Engineer: The site on this YopX family protein from Brevibacillus mixes aromatic and aliphatic side chains with arginines, lysines and an aspartate. How does a nanobody cover the oily parts while accommodating the charges?

The target is: MLEIKFQLWDEIRKQMWTWEQLIALESNTGRKQFLYQAIVGPPKKRILRIYTGLKDRNGMEIYEGDIVPLVGLPITPEEIKAVVVYDTTKGRFLLSPVNCYLQNAGSGSWTGFDLQQAKFGKGVIGNIYENPDLLQVGGK

The starting nanobody is: QVQLQESGGGLVQPGGSLRLSCAASGDVDSIDDVGWYRQSPGKQRELVATIAGGVVTFHVYSVKGRFTISRENAKNAWYLQMNSLKPEDTGVYYCHAVTDDAEESWGQGTQVTVSS

Predicted structure:
């Protein structure tokens, strides 16, 4: 059974809402307050993050927009950071290295590695919403 | 439109307590969540706590365990209970509401001063 879960980034308050918090809201209010706003509200106010169905080596659930380190790549001996993205042209999640992520943003088509590569590194180290500093490539 | 009015600020000694109130009027049924912010002298306004749906709360690390946000549904009022107050908690505290259409409303602020 596919496990369907979300997290929600609140751009107004710079606050991440967990799935458990979203379920608590729906159970107690009888209204789809935050999910409804993510669907029909003004753009970039409340952003849904889809659970990929995969956990990292530490058992942490991997969500769209998570940042994971990659290891063992042939073209670089050092650990690089990648963003979890959904590629609409391939219909699947990918791990897009930060430099590729920054170049491809908004296109819906991403350059990256298979999501399964997330199992071989340290695991999730942050996300693009709470940790935008992880997207910096240089010291500028 | 939603109008907000804060009250309950004042002068208190370190270790003391205050309870801030935020009363809402206008289209109060449209409110999704309320947050308390504070602005310390010489700093930018910062989030302190959020309550959504009257039950789901968030508190920033610096106030966790000392401050509690809550709602009284029958009176369209929100509260910030502030215990174990420290001088660094000094500032103007603002109530902030976000509606189901993502419209924002701010109160005028209430002064909290923590000093000997």
């Amino acid at each position: 059974m596919l496990e369907i879960k979300f997290q929600l980034w609140d751009e107004i308050r710079k606050q991440m809402w967990t799935w458990e918090q979203l379920i608590a809201l729906e159970s107690n209010t009888g209204r789809k307050q935050f999910l409804y706003q993510a669907i029909v509200g003004p753009p970039k106010k409340r952003i849904l993050r889809i659970y990929t169905g995969l956990k990292d080596r530490n058992g942490m659930e991997i969500y769209e927009g998570d940042i994971v380190p990659l290891v063992g790549l042939p073209i670089t001996p050092e650990e690089i950071k990648a963003v979890v993205v959904y590629d609409t042209t391939k219909g699947r999640f990918l791990l897009s290295p930060v430099n590729c992520y920054l170049q491809n943003a908004g296109s819906g088509s991403w350059t990256g590695f298979d999501l399964q590569q997330a199992k071989f590194g340290k695991g999730v180290i942050g996300n693009i919403y709470e940790n935008p500093d992880l997207l910096q490539v240089g010291g500028k | 439109q939603v109008q907000l009015q804060e009250s309950g600020g004042g002068l208190v000694q370190p270790g003391g307590s205050l309870r801030l109130s935020c009363a809402a009027s206008g289209d109060v049924d449209s409110i999704d969540d309320v947050g308390w912010y504070r602005q310390s002298p010489g700093k930018q306004r910062e989030l302190v706590a959020t309550i959504a749906g009257g039950v789901v709360t968030f508190h920033v690390y610096s106030v966790k365990g000392r401050f509690t946000i809550s709602r009284e549904n029958a009176k369209n009022a929100w509260y910030l209970q502030m215990n174990s107050l420290k001088p660094e908690d000094t500032g103007v505290y603002y109530c902030h509401a976000v509606t189901d259409d993502a419209e924002e409303s701010w109160g005028q602020g209430t002064q909290v001063t923590v000093s000997s």

Analyst: At the start, binder CDR1 offers D32 and D33 to target arginines, CDR2 lies over target W17 and L25, and CDR3 meets target I12, R13 and K45. Numbering is sequential along each chain, with no antibody scheme. All structures and binding outcomes here are computed, not measured.

Engineer: Should I prioritize A97Y+A102D when choosing which binders to make?

Analyst: No, predicted binding falls sharply from the starting design. In CDR3, A97 grazes target R13 and A102 rests against target K45, but the mutant has no reliable bound arrangement. Tyrosine may be too bulky there, though either change could be responsible.

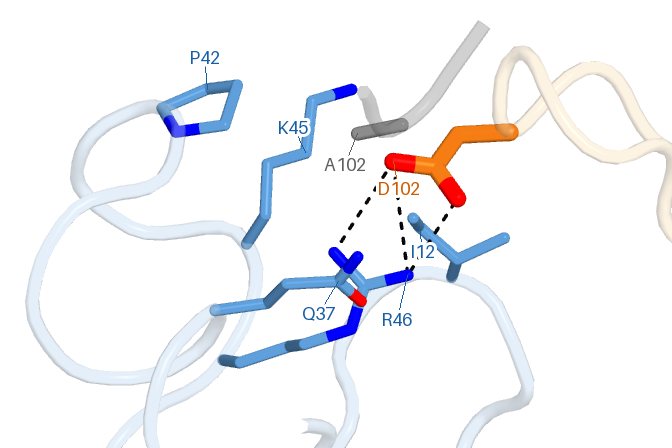
A102D is shown near target I12, P42 and K45, with the old side chain gray, the new one orange and target residues blue. Here and below, any dashes link polar atoms that lie close in one sampled model; the text goes by what most predictions agree on, which may be fewer bonds.

Engineer: Would one expect D33A+A52V to bind less well than the starting design?

Analyst: Yes, much weaker binding is predicted. D33 in CDR1 forms salt bridges with target R13 and R46, while A52 in CDR2 sits against target W17 and L25. The mutant cannot be placed with confidence. Losing the charge or adding a branched side chain could each explain that.

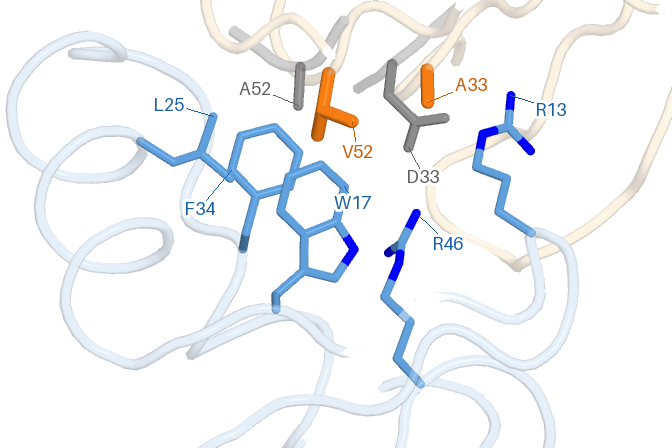
D33A+A52V is shown with target R13, W17, L25 and R46.

Engineer: Pick the word for the predicted binding of V98L+D100G: stronger or weaker?

Analyst: Neither; it is predicted to be about equal to the start. In CDR3, leucine keeps valine's contact with target I12 and also reaches R13. Glycine trades a faint touch on target Q37 for a backbone hydrogen bond to R46. Binder Y37 and T99 gain contacts too, yet these additions bring no clear benefit, and the changes are not kept.

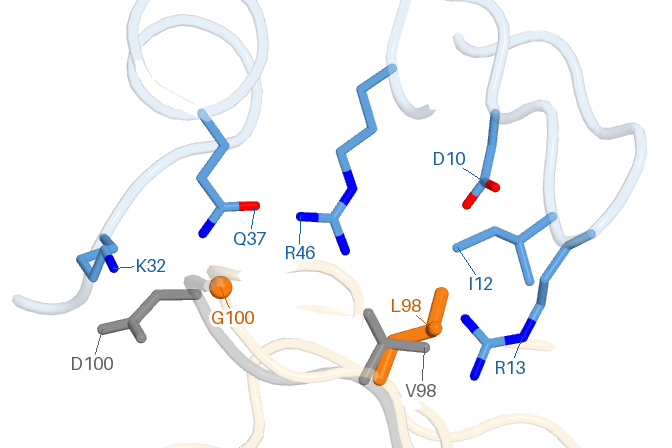
V98L+D100G is shown with target I12, R13, Q37 and R46.

Engineer: Explain whether A97W+T99L gains or loses modelled affinity.

Analyst: It loses a great deal of predicted affinity against the start. Binder A97 only brushes target R13, and T99 has no lasting contact, yet enlarging both leaves no dependable complex. A large ring at 97 may disturb the base of CDR3, but that change is not isolated.

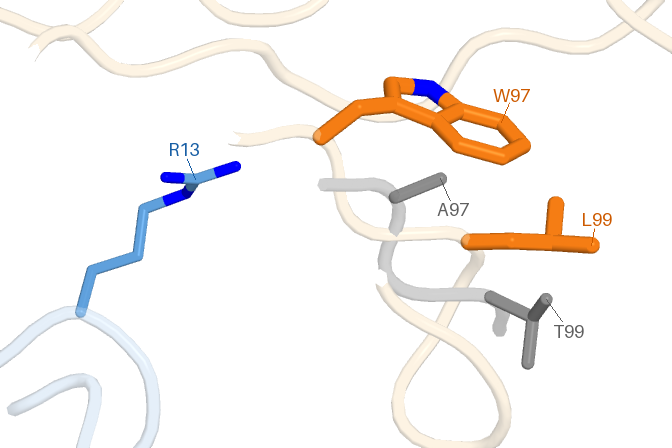
A97W+T99L is shown with target R13.

Engineer: Is H96Y+V98Q expected to bind less or more avidly than the starting design?

Analyst: Far less avidly, by prediction. In CDR3, H96 hydrogen-bonds to target R13 and V98 leans on target I12. No convincing binding mode emerges for the mutant. Tyrosine may spoil the hydrogen-bond geometry, and polar glutamine may be a poor partner for isoleucine.

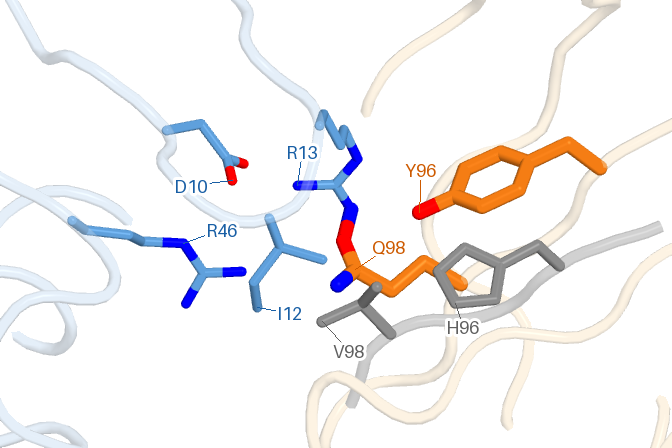
H96Y+V98Q is shown with target I12 and R13.

Engineer: My colleague predicts that D100H+D101I binds more poorly than the start. Is that true?

Analyst: No, computed binding is comparable. Before and after, these CDR3 positions only skim the target, near Q37 and P42, which suggests their negative charges matter little here. Binder D32 gains a salt bridge to target R31, while binder T50 loses contact with target W17. The starting design stays.

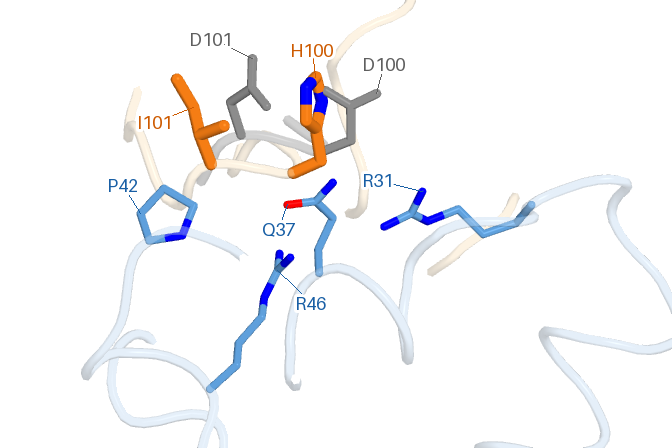
D100H+D101I is shown with target R31, Q37, P42 and R46.

Engineer: Should G35V+D100Y be high on my list to make?

Analyst: No, move it down; expected binding drops far below the start. G35 in CDR1 lightly touches target R13, as binder D100 does target Q37, and the mutant finds no trustworthy fit. Since position 100 accepts glycine and histidine in other mutants, crowding at 35 is a reasonable suspicion.

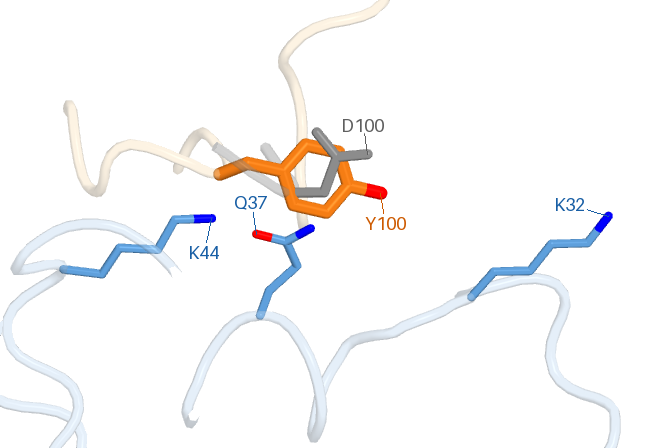
D100Y is shown with target K32, Q37 and K44.

Engineer: Would you expect A52M+F58N to bind less well than the starting design?

Analyst: No, better binding is expected. In CDR2, methionine keeps alanine's contacts with target W17 and L25 and extends to F34, a flexible nonpolar chain on a hydrophobic patch. Where phenylalanine lies against target Q15, asparagine meets target W17 and hydrogen-bonds to Q21. Binder framework residues Y37 and L47 also settle against target R13. The credit cannot be divided, and both changes carry forward in the best design so far.

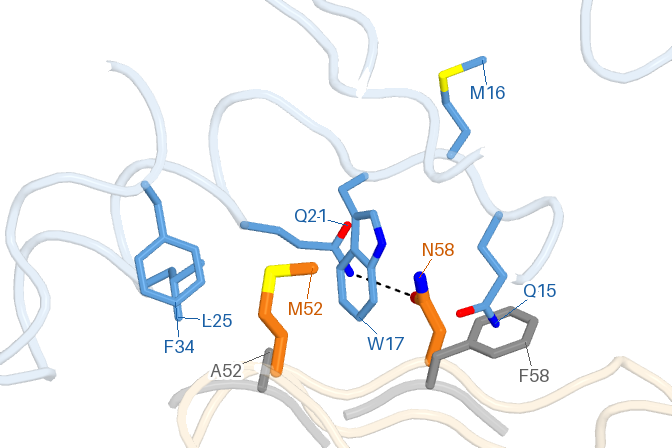
A52M+F58N is shown with target Q15, W17, Q21, L25 and F34.

Engineer: Add H96F+D100N to that design: is predicted binding stronger or weaker?

Analyst: Much weaker, as modelled, with no credible docked structure. Binder D100 has no steady partner in this design, whereas H96 hydrogen-bonds to target R13. Phenylalanine lacks histidine's ring nitrogens, making it the likelier cause, although the pair cannot prove it.

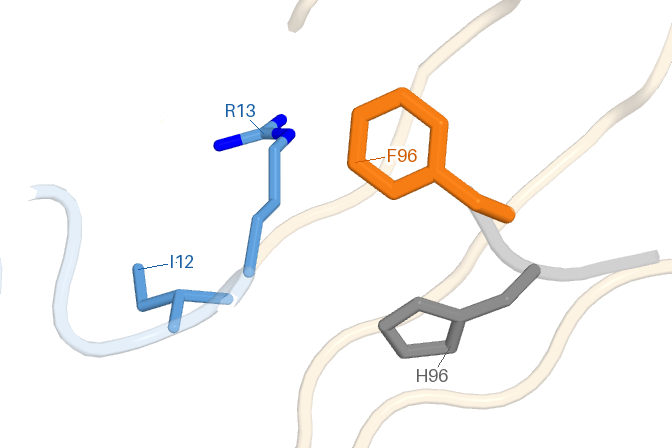
H96F is shown with target I12 and R13.

Engineer: Does N58S gain or lose computed affinity compared with the best design so far?

Analyst: Neither; predicted affinity is conserved. Serine keeps this CDR2 position against target W17 and hydrogen-bonds to target Q15 in place of Q21. Either small, neutral polar residue seems to serve, and N58 stays.

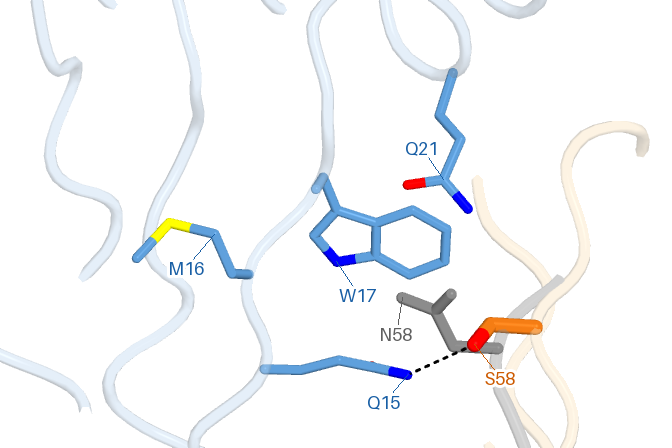
N58S is shown with target Q15, W17 and Q21.

Engineer: Can you tell me whether M52L+A102D is expected to bind less or more avidly?

Analyst: Far less avidly than the best design so far, the prediction says. Binder M52 spans target W17, L25 and F34, and binder A102 touches target K45, but the mutant's placement is uncertain. Branched leucine may fit poorly. However, A102D also appears in the unfavorable A97Y+A102D, so it may be harmful despite the nearby lysine.

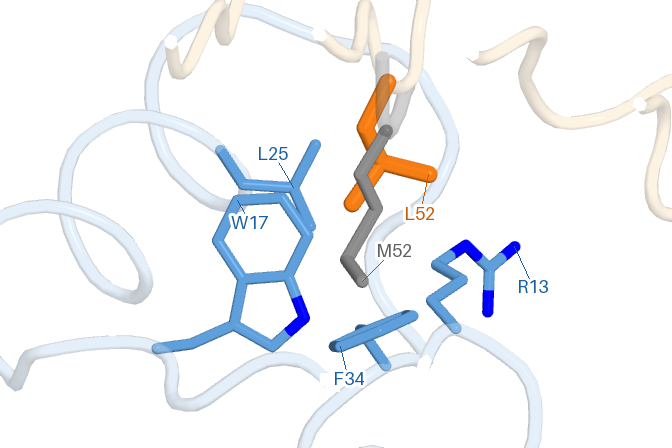
M52L is shown with target W17, L25 and F34.

Engineer: Do you share my colleague's prediction that N58D binds more poorly than the best design so far?

Analyst: Yes, it is predicted to bind more weakly. Aspartate is about the size of asparagine, yet loses the contacts with target W17 and Q21, and binder Y37, L47 and T50 lose contacts as well. A charge is probably costly to bury beside the tryptophan.

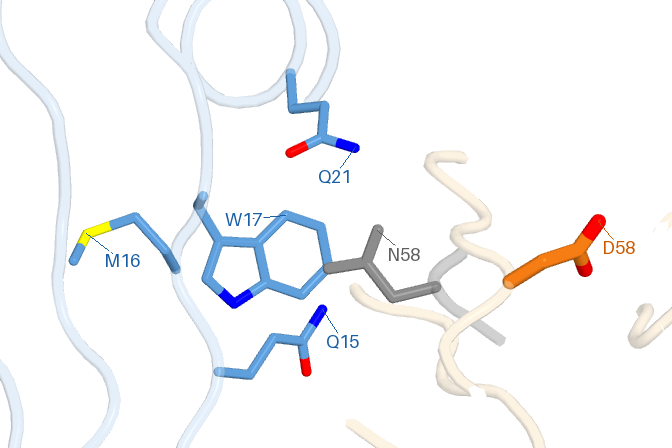
N58D is shown with target Q15, W17 and Q21.

Engineer: Should I give G35M priority?

Analyst: No, computed binding falls steeply. Binder G35 just reaches target R13, and with methionine there is no well-defined complex. This single change suggests that the position has little room for a side chain or needs glycine's backbone freedom, consistent with G35V+D100Y.

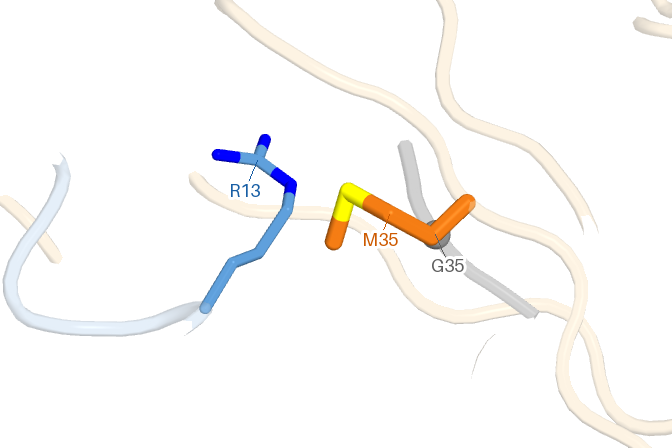
G35M is shown with target R13.

Engineer: Is D33W expected to bind less well than the best design so far?

Analyst: Yes, far weaker binding is predicted. Binder D33 pairs with target R13 and R46, although it sits near the like charge of target D10. Tryptophan removes that repulsion but gives no reliable fit, presumably because it sacrifices the salt bridges and adds bulk.

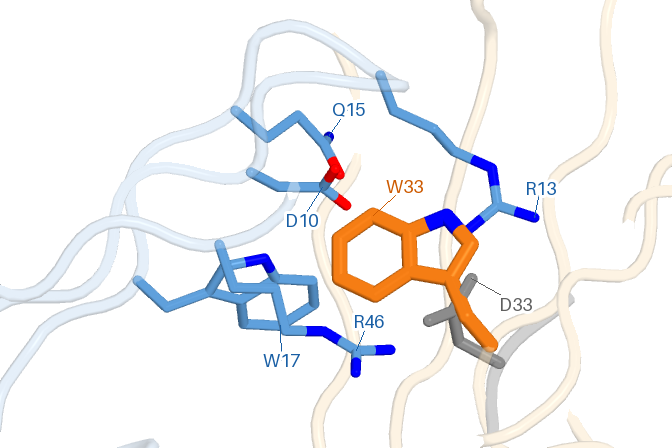
D33W is laid onto the earlier design's pose, with target D10, R13 and R46.

Engineer: Which word fits the modelled binding of D32F, stronger or weaker?

Analyst: Stronger, by a large predicted margin. In CDR1, aspartate touches target F34 and forms a salt bridge with R46. Phenylalanine gives up the charge but nestles among target F34, Q37, A38 and R46. Backbone hydrogen bonds appear from binder S30 and I31 to target K32, and from binder G53 to target N28, although binder D33 loses its bridge to target R46. Filling this largely nonpolar spot seems worth more than the ion pairs. D32F joins the best design so far.

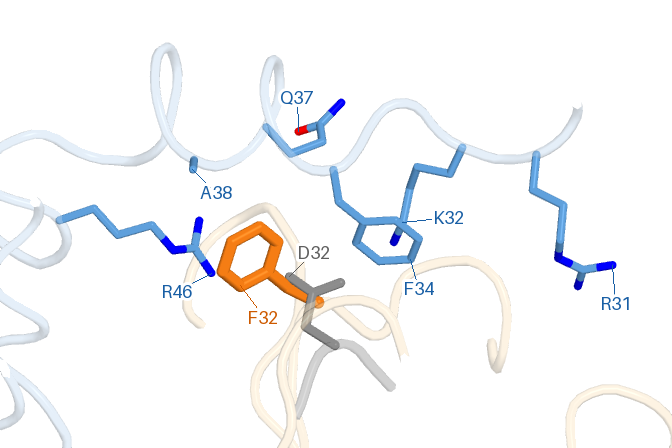
D32F is shown with target K32, F34, Q37, A38 and R46.

Engineer: Explain whether D101N gains or loses predicted affinity against that design.

Analyst: Neither; modelled affinity holds level. Both residues make only glancing contact from CDR3 to target P42, so the charge appears unimportant. D101 is retained.

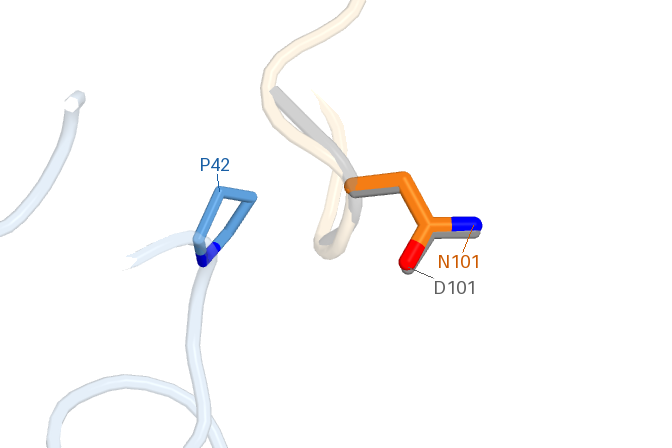
D101N is shown with target P42.

Engineer: Is F32V+G53A expected to bind less or more avidly than the best design so far?

Analyst: Much less avidly, according to the prediction. Valine reaches only target F34, and the backbone hydrogen bonds from binder D29, S30 and I31 to target K32 disappear. In CDR2, alanine touches target L25 but loses glycine's backbone bond to target N28. New contacts with target R13 do not compensate. Valine may underfill the site, though alanine could share the blame.

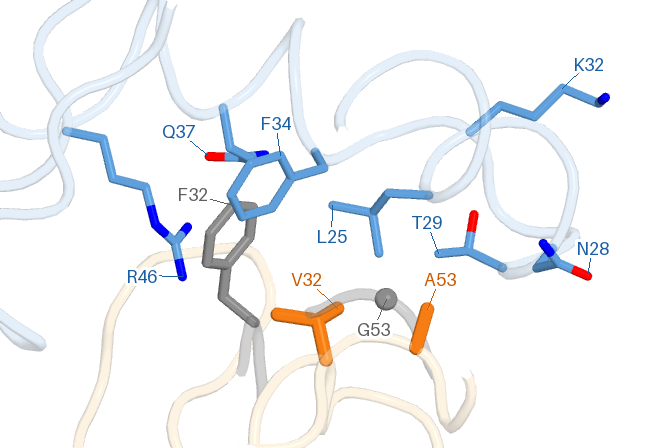
F32V+G53A is shown with target L25, N28, K32 and F34.

Engineer: My colleague predicts that D33W weakens binding when the binder carries F32. Do you agree?

Analyst: Yes, predicted binding is far poorer than for the best design so far, again with no dependable structure. Here binder D33 bridges only to target R13, so the bridge to target R46 cannot be the whole explanation. Losing the R13 pairing or crowding the site would fit both D33W mutants.

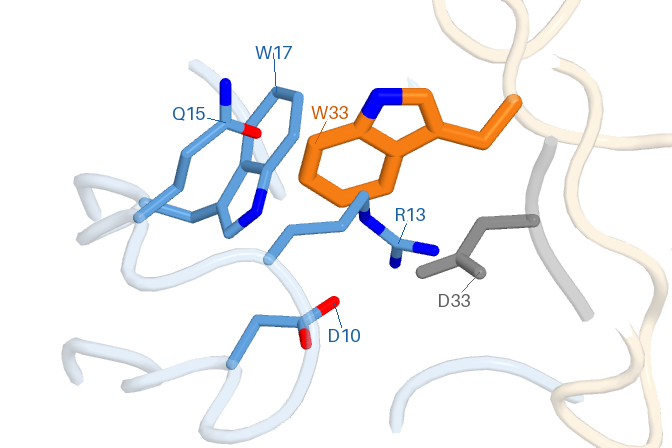
D33W is shown with target D10, R13, Q15 and W17.

Engineer: Which design comes out best overall?

Analyst: The one carrying D32F+A52M+F58N, which has a confidently modelled interface and is predicted to bind far better than the start.

Its sequence is: QVQLQESGGGLVQPGGSLRLSCAASGDVDSIFDVGWYRQSPGKQRELVATIMGGVVTNHVYSVKGRFTISRENAKNAWYLQMNSLKPEDTGVYYCHAVTDDAEESWGQGTQVTVSS

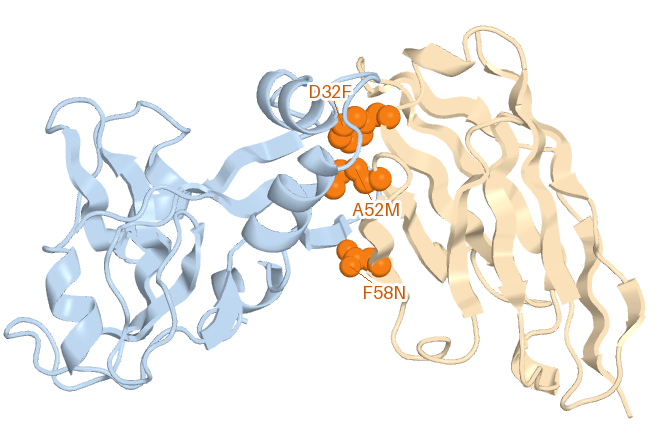
The whole final complex shows the target in pale blue, the binder in pale orange and the side chains of D32F+A52M+F58N as orange spheres.

Engineer: What does this target want from a binder?

Analyst: The predictions favor hydrophobic cover next to a preserved polar cluster. The clearest gain is phenylalanine at binder 32, against target F34 and its neighbors. In CDR2 they favor methionine at 52, over target W17 and L25, together with a small, neutral polar residue at 58. Around target R13, they favor keeping the binder's acidic D33, tiny G35 and hydrogen-bonding H96, though the evidence for H96 comes from paired changes. An aliphatic residue at binder 98 suits target I12, while 100 and 101 tolerate several replacements without improving.

They argue against bulk at binder 33 or 35 and a negative charge at 58. Large rings at 97, aspartate at 102, and valine at 32 with alanine at 53 also look best avoided, although each change appears only in a double mutant.